Replacing residues in an antibody against an ASCH domain-containing protein

The starting design is an antibody Fv that sits across several strands and adjoining loops of an ASCH domain-containing protein from Bacillota.

Target: MSELLTNELLALVLSGKKRATASSLLAFEAEGARLPEVGDYSIVTDWAGTPCCIIRTTAVTVLPFCEMTYGICSREGEDETLESWQRGHRRFFTEEGAELGYEFAEDMPIVFEEFEVVYRK

Starting design: VH: EVQLVESGGGLVQPGGSLRLSCAASGFTFSEFVMNWVRQAPGKGLEWVSYIGLDGDYKYYADSVKGRFTISRDNAKNSLYLQMNSLRAEDTAVYYCAREYFDIEDYEIIVGGDYWGQGTLVTVSS VL: DIVMTQSPLSLPVTPGEPASISCRSSQSVVDRNGLSLLDWYLQKPGQSPQLLIYLGSNRYSGVPDRFSGSGSGTDFTLKISRVEAEDVGVYYCMQILNLSTFGQGTRLEIK

Backbone model:
């Protein structure tokens, strides 16, 4: 993930347009990381690592990539269409998979996390 | 200075209802998430409920879920706890607390920095 | 739910001596950025709780430097290097990663 993309996503969170994020379940497994849970706090940083806001997770849904709908993914606030979301996320998960040791698949499980901002600077 | 003042406690019979209030002053109330925390006589602290900035998201401890309702009125700088179907084990001092966040220059502060004095709820036949 | 367990539950201390309080969580309280979302509070007799330590190891404003927090993951420790009379009260750890859960409390008393 690049500096430009990171700071663009942060701006969407701070504006209230981005209210969700989509991650690969396979990435959590590859890194041994805890899955998000409803009620979690998270501190959100910019590219430089500077804290910019705090969020609380309000919902977590796991679904296959191929079962994503625009009604769900539009809450991420990043894309105007399902096709745009799919194209961007196929690229992202393919690149992440090469780095972490998993392969993108149309039926791979997506962790879709919704959140509210509870503090912004 | 920041002040939180609880009120509305008292004696009530099991199965009864009570509404607690917390009046906030000295800070921009709408910018802070708020919590209720209780402490039974001679016992430890127990988190009860949380409410987000706009009142859209609310969370409850399992022990009170379905019986208690947290709310806030940001125009009146007030936090509320409606307590229904009260039980003897709900007897406690109830505190309101603001959750303080501060993010400055690579420093993060998170915690309940101001608490009210508490209001006593006694549930007894 | 994340269960927080403190030990000891009662801690008599001679003035000027160190004190140590342990807090263990049933699961990690570390967020996705590696921060330990754990607070320590002191409730002095007849008072409301006051924040001492946040994020496992950082002293809140006005807290004397004889108080220190350490640990990560599931095991945390609060230390007082030299106990003073004003330190009497009940100490609580609290996780804030997923909502909030307090430990049972540790009563510190002068013996």

All structures and binding effects here come from computation rather than measurement. Numbering is sequential along each chain; antibody residues are marked VH or VL, and unmarked residues are the target's.

CDR-H3 covers a largely hydrophobic patch around Tyr41, Ile54 and Tyr119, while CDR-H2 lies against Arg56 and Glu116. CDR-L3 pairs with the backbone at Gly39 and Tyr41, and VL Arg32 forms a salt bridge with Glu113. This design is the first baseline, meaning the best so far, on which each mutant is built and judged.

The first mutant has glutamate in place of VH Tyr57, which rests on Thr58 and Glu116, and phenylalanine in place of VL Ile96, which grazes Tyr41. Predicted binding is about the same. The glutamate sits near the like-charged Glu116, while the phenylalanine packs against Tyr41, so a loss and a gain may cancel. Neither is kept.

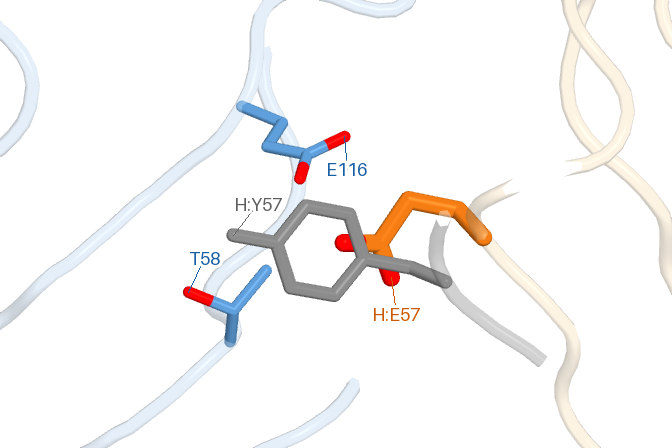
Glutamate (orange) in place of VH Tyr57 (gray), with the target's Thr58 and Glu116 in blue. Only one of the repeated predictions is pictured each time, with dashes for its possible hydrogen bonds; only those that persist from model to model count as bonds in the text.

Next come methionine in place of VH Gly52, which hardly reaches Glu116, and proline in place of VH Tyr106, which touches Thr50. Predicted binding is far weaker. Methionine meets Arg56 and Glu116, but proline finds no lasting contact. A greasy side chain among charges, a distorted CDR-H3, or both could be responsible.

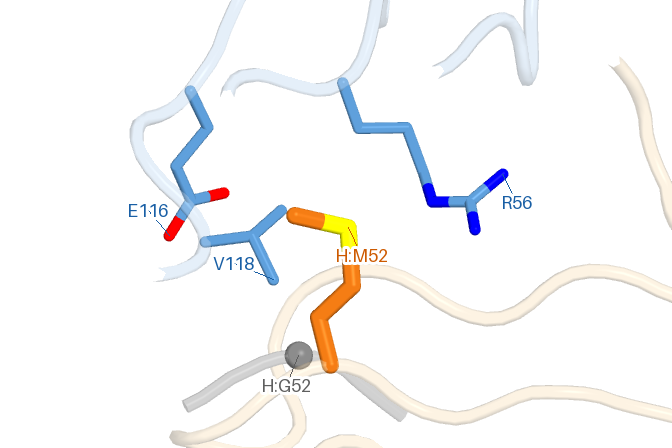
Methionine in place of VH Gly52, with Arg56, Glu116 and Val118.

Asparagine in place of the same VH Gly52, beside Glu116, is then tried alone. By the model, this mutant is more likely to bind, and it becomes the baseline. The asparagine hydrogen-bonds to Glu116, and VH Tyr50 gains a hydrogen bond to Tyr41. A compact amide donor probably suits the target's carboxylate.

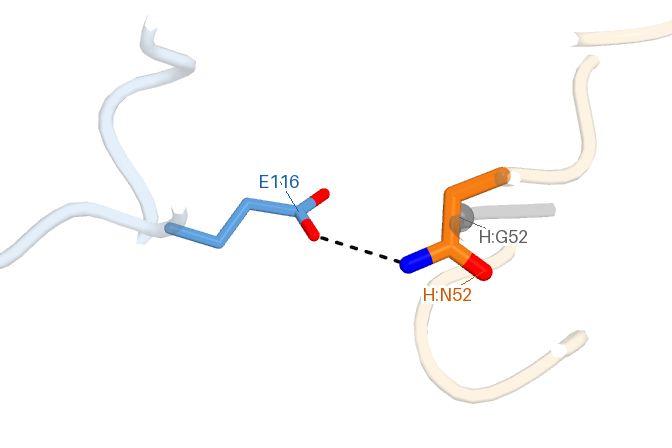
Asparagine in place of VH Gly52, with Glu116.

The following mutant puts isoleucine in place of both VH Val33, now against Tyr119, and VH Glu99, which hydrogen-bonds to Tyr41 and Tyr119. The model finds it far less likely to bind. Both isoleucines only brush the target. Losing the acceptor for the tyrosine hydroxyls is a plausible cause, though either replacement may contribute.

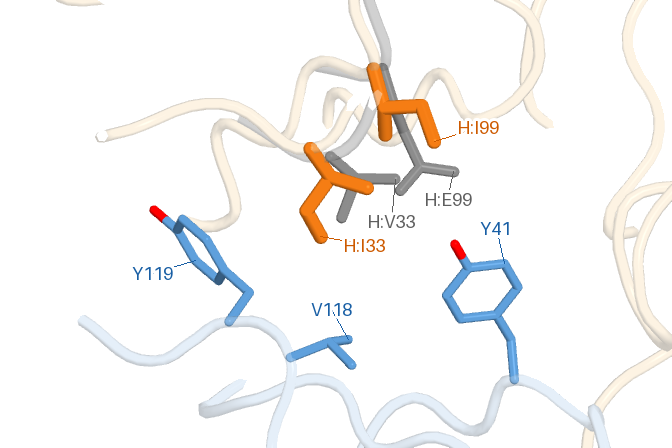
Isoleucines in place of VH Glu99 and VH Val33, with Tyr41, Val118 and Tyr119.

At those same tyrosine-facing positions come proline in place of VH Val33 and aspartate in place of VH Glu99. Predicted binding weakens. Neither makes much contact, and VH Tyr50 loses its hydrogen bonds to Tyr41 and Arg56. Aspartate keeps the charge but may be too short, and proline may add its own cost.

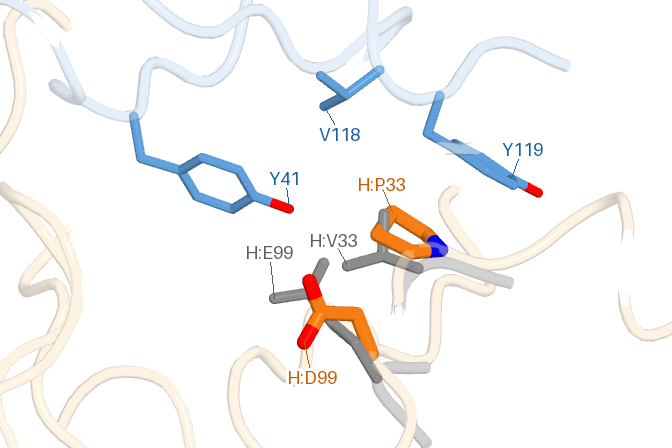
Aspartate in place of VH Glu99 and proline in place of VH Val33, with Tyr41, Val118 and Tyr119.

Valine in place of VH Phe101, which lies on Ile54 and Tyr119, is paired with serine in place of VL Asn33, which touches Thr45. Predicted binding is stronger, and both join the baseline. Valine keeps the ring's partners, serine only skims the target, and VH Ile103 gains contact with Cys53 and Tyr119. Smaller side chains may let the loops settle closer, but the credit cannot be divided.

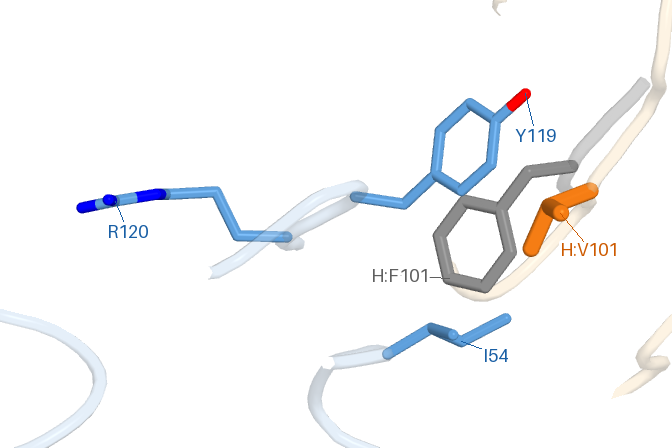
Valine in place of VH Phe101, with Ile54, Tyr119 and Arg120.

Another mutant has isoleucine in place of VH Tyr50, which hydrogen-bonds to Tyr41 and Arg56, and proline in place of VL Asn98, which bonds to Asp40 and the Val38 backbone. It is far less likely to bind, by the model. The antibody sits differently, with isoleucine on Tyr119 and proline on Val118. Neither side chain can supply the hydrogen bonds that probably helped orient it.

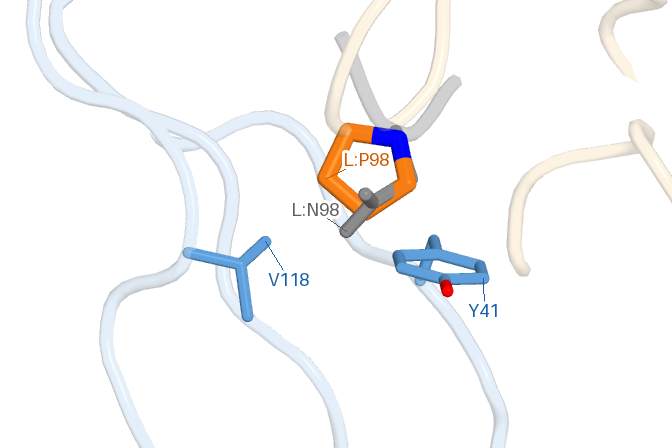
Proline in place of VL Asn98, with Tyr41 and Val118, the old antibody overlaid on the new pose.

Proline in place of VH Val33 now comes alone; the valine touches Tyr119 and hydrogen-bonds to it through its own backbone. The result is weaker predicted binding. Proline still touches Tyr119, but that bond disappears, as do those of VH Tyr50. Its rigid ring and missing backbone NH may unsettle the neighborhood.

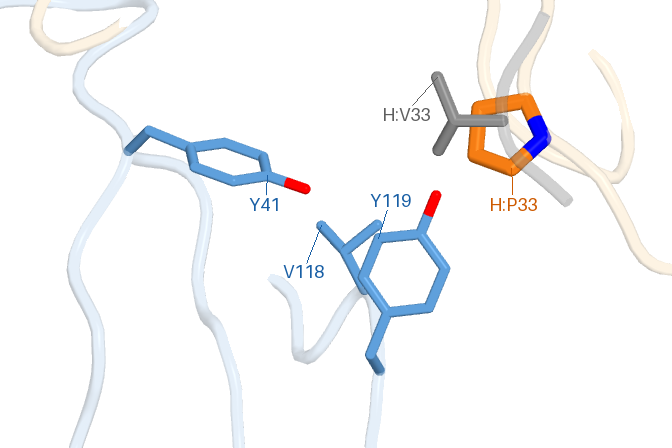
Proline in place of VH Val33, with Tyr41, Val118 and Tyr119.

Glutamate in place of VH Tyr59 changes a residue that leans on Arg56. Predicted binding becomes much weaker. Despite its opposite charge, the glutamate forms no salt bridge with Arg56 and merely grazes Val38 and Gly39. A broad ring against the arginine appears more useful here than a charge.

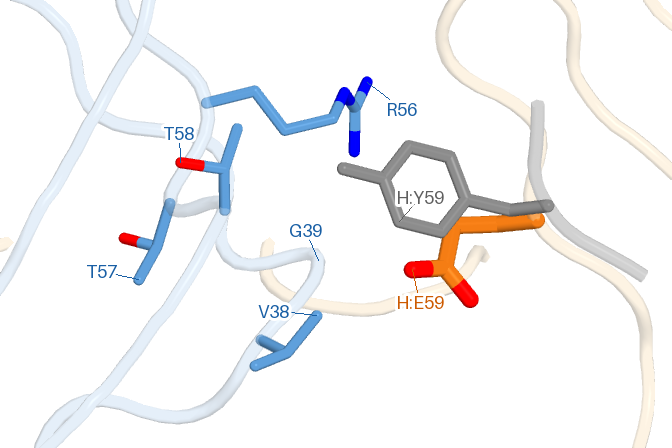
Glutamate in place of VH Tyr59, with Val38, Gly39, Arg56, Thr57 and Thr58.

Glutamate is also tried in place of VH Val101, which nestles against Ile54 and Tyr119. By the model, this mutant is far less likely to bind. It cannot be placed reliably on the target, so its contacts are unknown. Burying a charge in this hydrophobic patch is the likely difficulty.

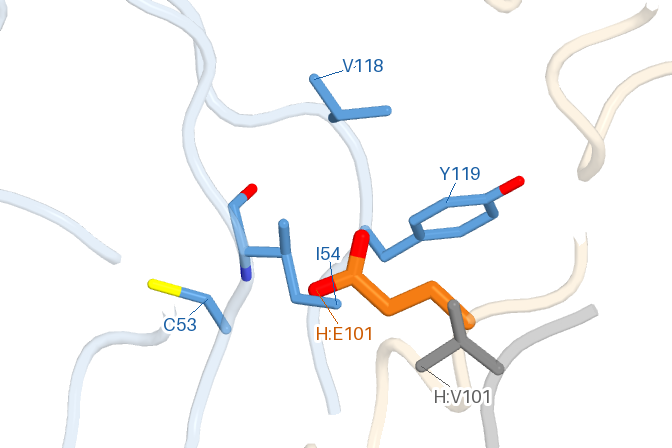
Glutamate in place of VH Val101, overlaid on the earlier pose, with Cys53, Ile54, Val118 and Tyr119.

Proline in place of VH Val33, beside Tyr119, returns with threonine in place of VH Tyr57, which covers Thr58 and Glu116. Predicted binding is far weaker. Threonine hydrogen-bonds to Glu116 but leaves Thr58, and VH Asn52 stops packing against Glu116. The drop exceeds that with proline alone, suggesting that the new bond does not make up for the ring in this setting.

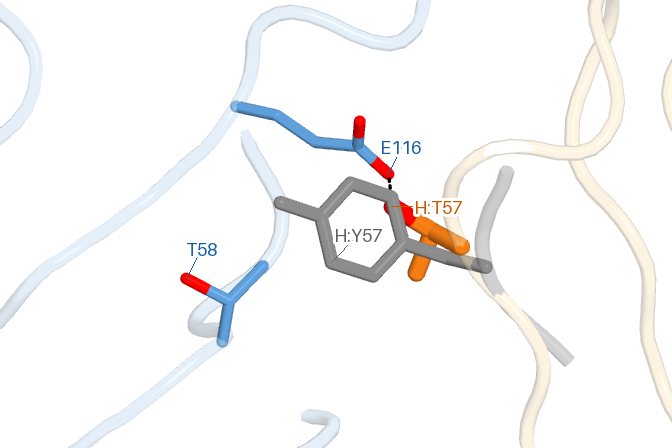
Threonine in place of VH Tyr57, with Thr58 and Glu116.

The next mutant combines arginine in place of VH Tyr59, against Arg56, with asparagine in place of VL Asp31, which touches Ser42 and bonds to the Ile43 backbone. The model makes it less likely to bind. The pose changes, leaving arginine without a steady partner and asparagine bonded to the Gly39 backbone. Repulsion from Arg56 may contribute, though neither replacement is isolated.

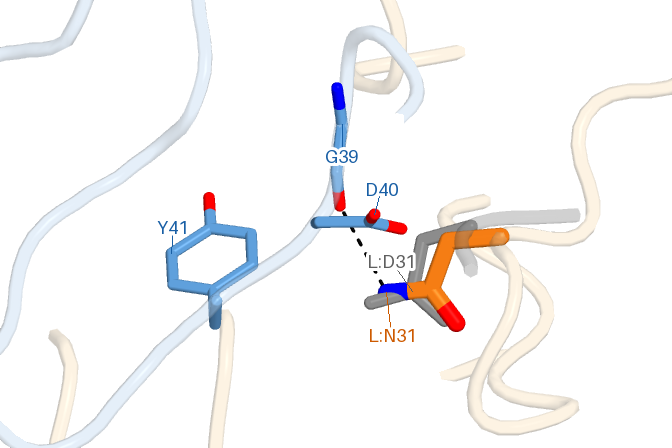
Asparagine in place of VL Asp31, with Gly39, Asp40 and Tyr41, the old antibody overlaid on the new pose.

Isoleucine in place of VH Val33, by itself, adds one carbon to a side chain resting on Tyr119. Predicted binding is weaker. Isoleucine reaches both Val118 and Tyr119, while VH Glu99 loses a backbone hydrogen bond to Tyr119. These contacts do not clearly explain the result; crowding is one possibility.

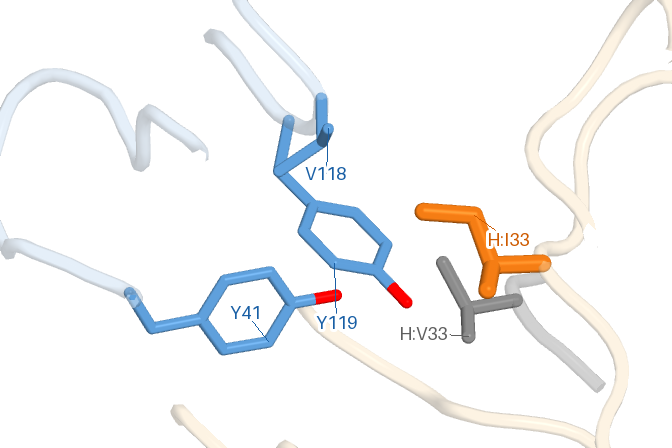
Isoleucine in place of VH Val33, with Tyr41, Val118 and Tyr119.

Lysine in place of VL Asp31 reverses a charge beside Ser42 and Ile43. Predicted binding is essentially unchanged, so the aspartate stays. Lysine touches Ser42 and hydrogen-bonds to it instead of to Ile43. With uncharged partners, this position seems to accept either sign.

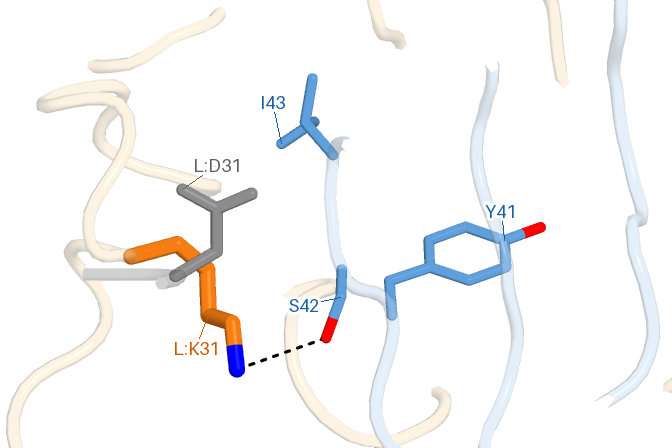
Lysine in place of VL Asp31, with Tyr41, Ser42 and Ile43.

Phenylalanine in place of VL Ile96, which scarcely meets Tyr41, now accompanies tyrosine in place of VL Leu97, whose backbone pairs with that of Tyr41. Predicted binding strengthens, and both are kept. Phenylalanine packs against Tyr41, while tyrosine preserves the backbone pairing, lies on Asp40 and Tyr41, and hydrogen-bonds to Arg34 and Asp40. Both rings plausibly help by covering more surface, though neither is tested alone.

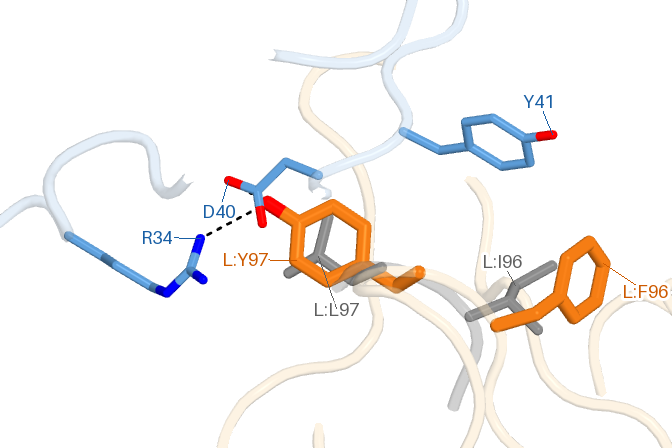
Tyrosine in place of VL Leu97 and phenylalanine in place of VL Ile96, with Arg34, Asp40 and Tyr41.

This mutant is the best overall, with a confidently modelled interface and far stronger predicted binding than the start. It carries VH Asn52, VH Val101, VL Ser33, VL Phe96 and VL Tyr97.

Final design: VH: EVQLVESGGGLVQPGGSLRLSCAASGFTFSEFVMNWVRQAPGKGLEWVSYINLDGDYKYYADSVKGRFTISRDNAKNSLYLQMNSLRAEDTAVYYCAREYVDIEDYEIIVGGDYWGQGTLVTVSS VL: DIVMTQSPLSLPVTPGEPASISCRSSQSVVDRSGLSLLDWYLQKPGQSPQLLIYLGSNRYSGVPDRFSGSGSGTDFTLKISRVEAEDVGVYYCMQFYNLSTFGQGTRLEIK

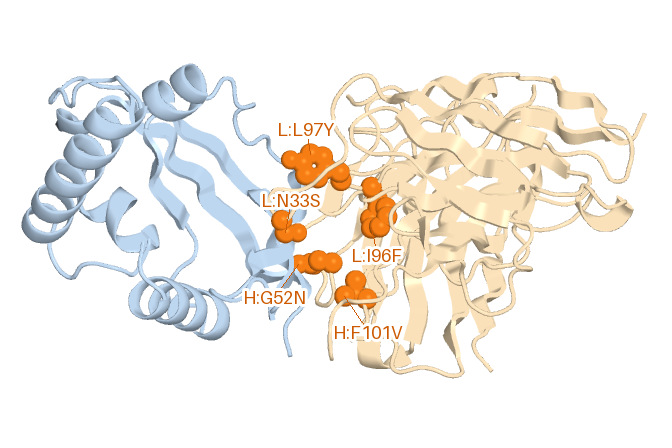
The final complex, with the target pale blue, the antibody pale orange and the replaced side chains as orange spheres.

The predictions favor a binder that surrounds Tyr41 and Tyr119 with both packing and hydrogen bonds: tyrosine at VH 50, glutamate at VH 99, valine at VH 33, and the aromatic pair at VL 96 and 97. They also favor a compact hydrophobic side chain at VH 101 against Ile54, a small amide at VH 52 for Glu116, and tyrosine at VH 59 against Arg56. VL Arg32 and VL Asn98 retain their polar contacts with Glu113 and Asp40, while VL 31 tolerates either charge.

They disfavor proline or extra bulk at VH 33 and glutamate at VH 59 or VH 101. Paired replacements that remove VH Tyr50 or VH Glu99 also fare poorly, so their hydrogen bonds to the target's tyrosines look worth preserving.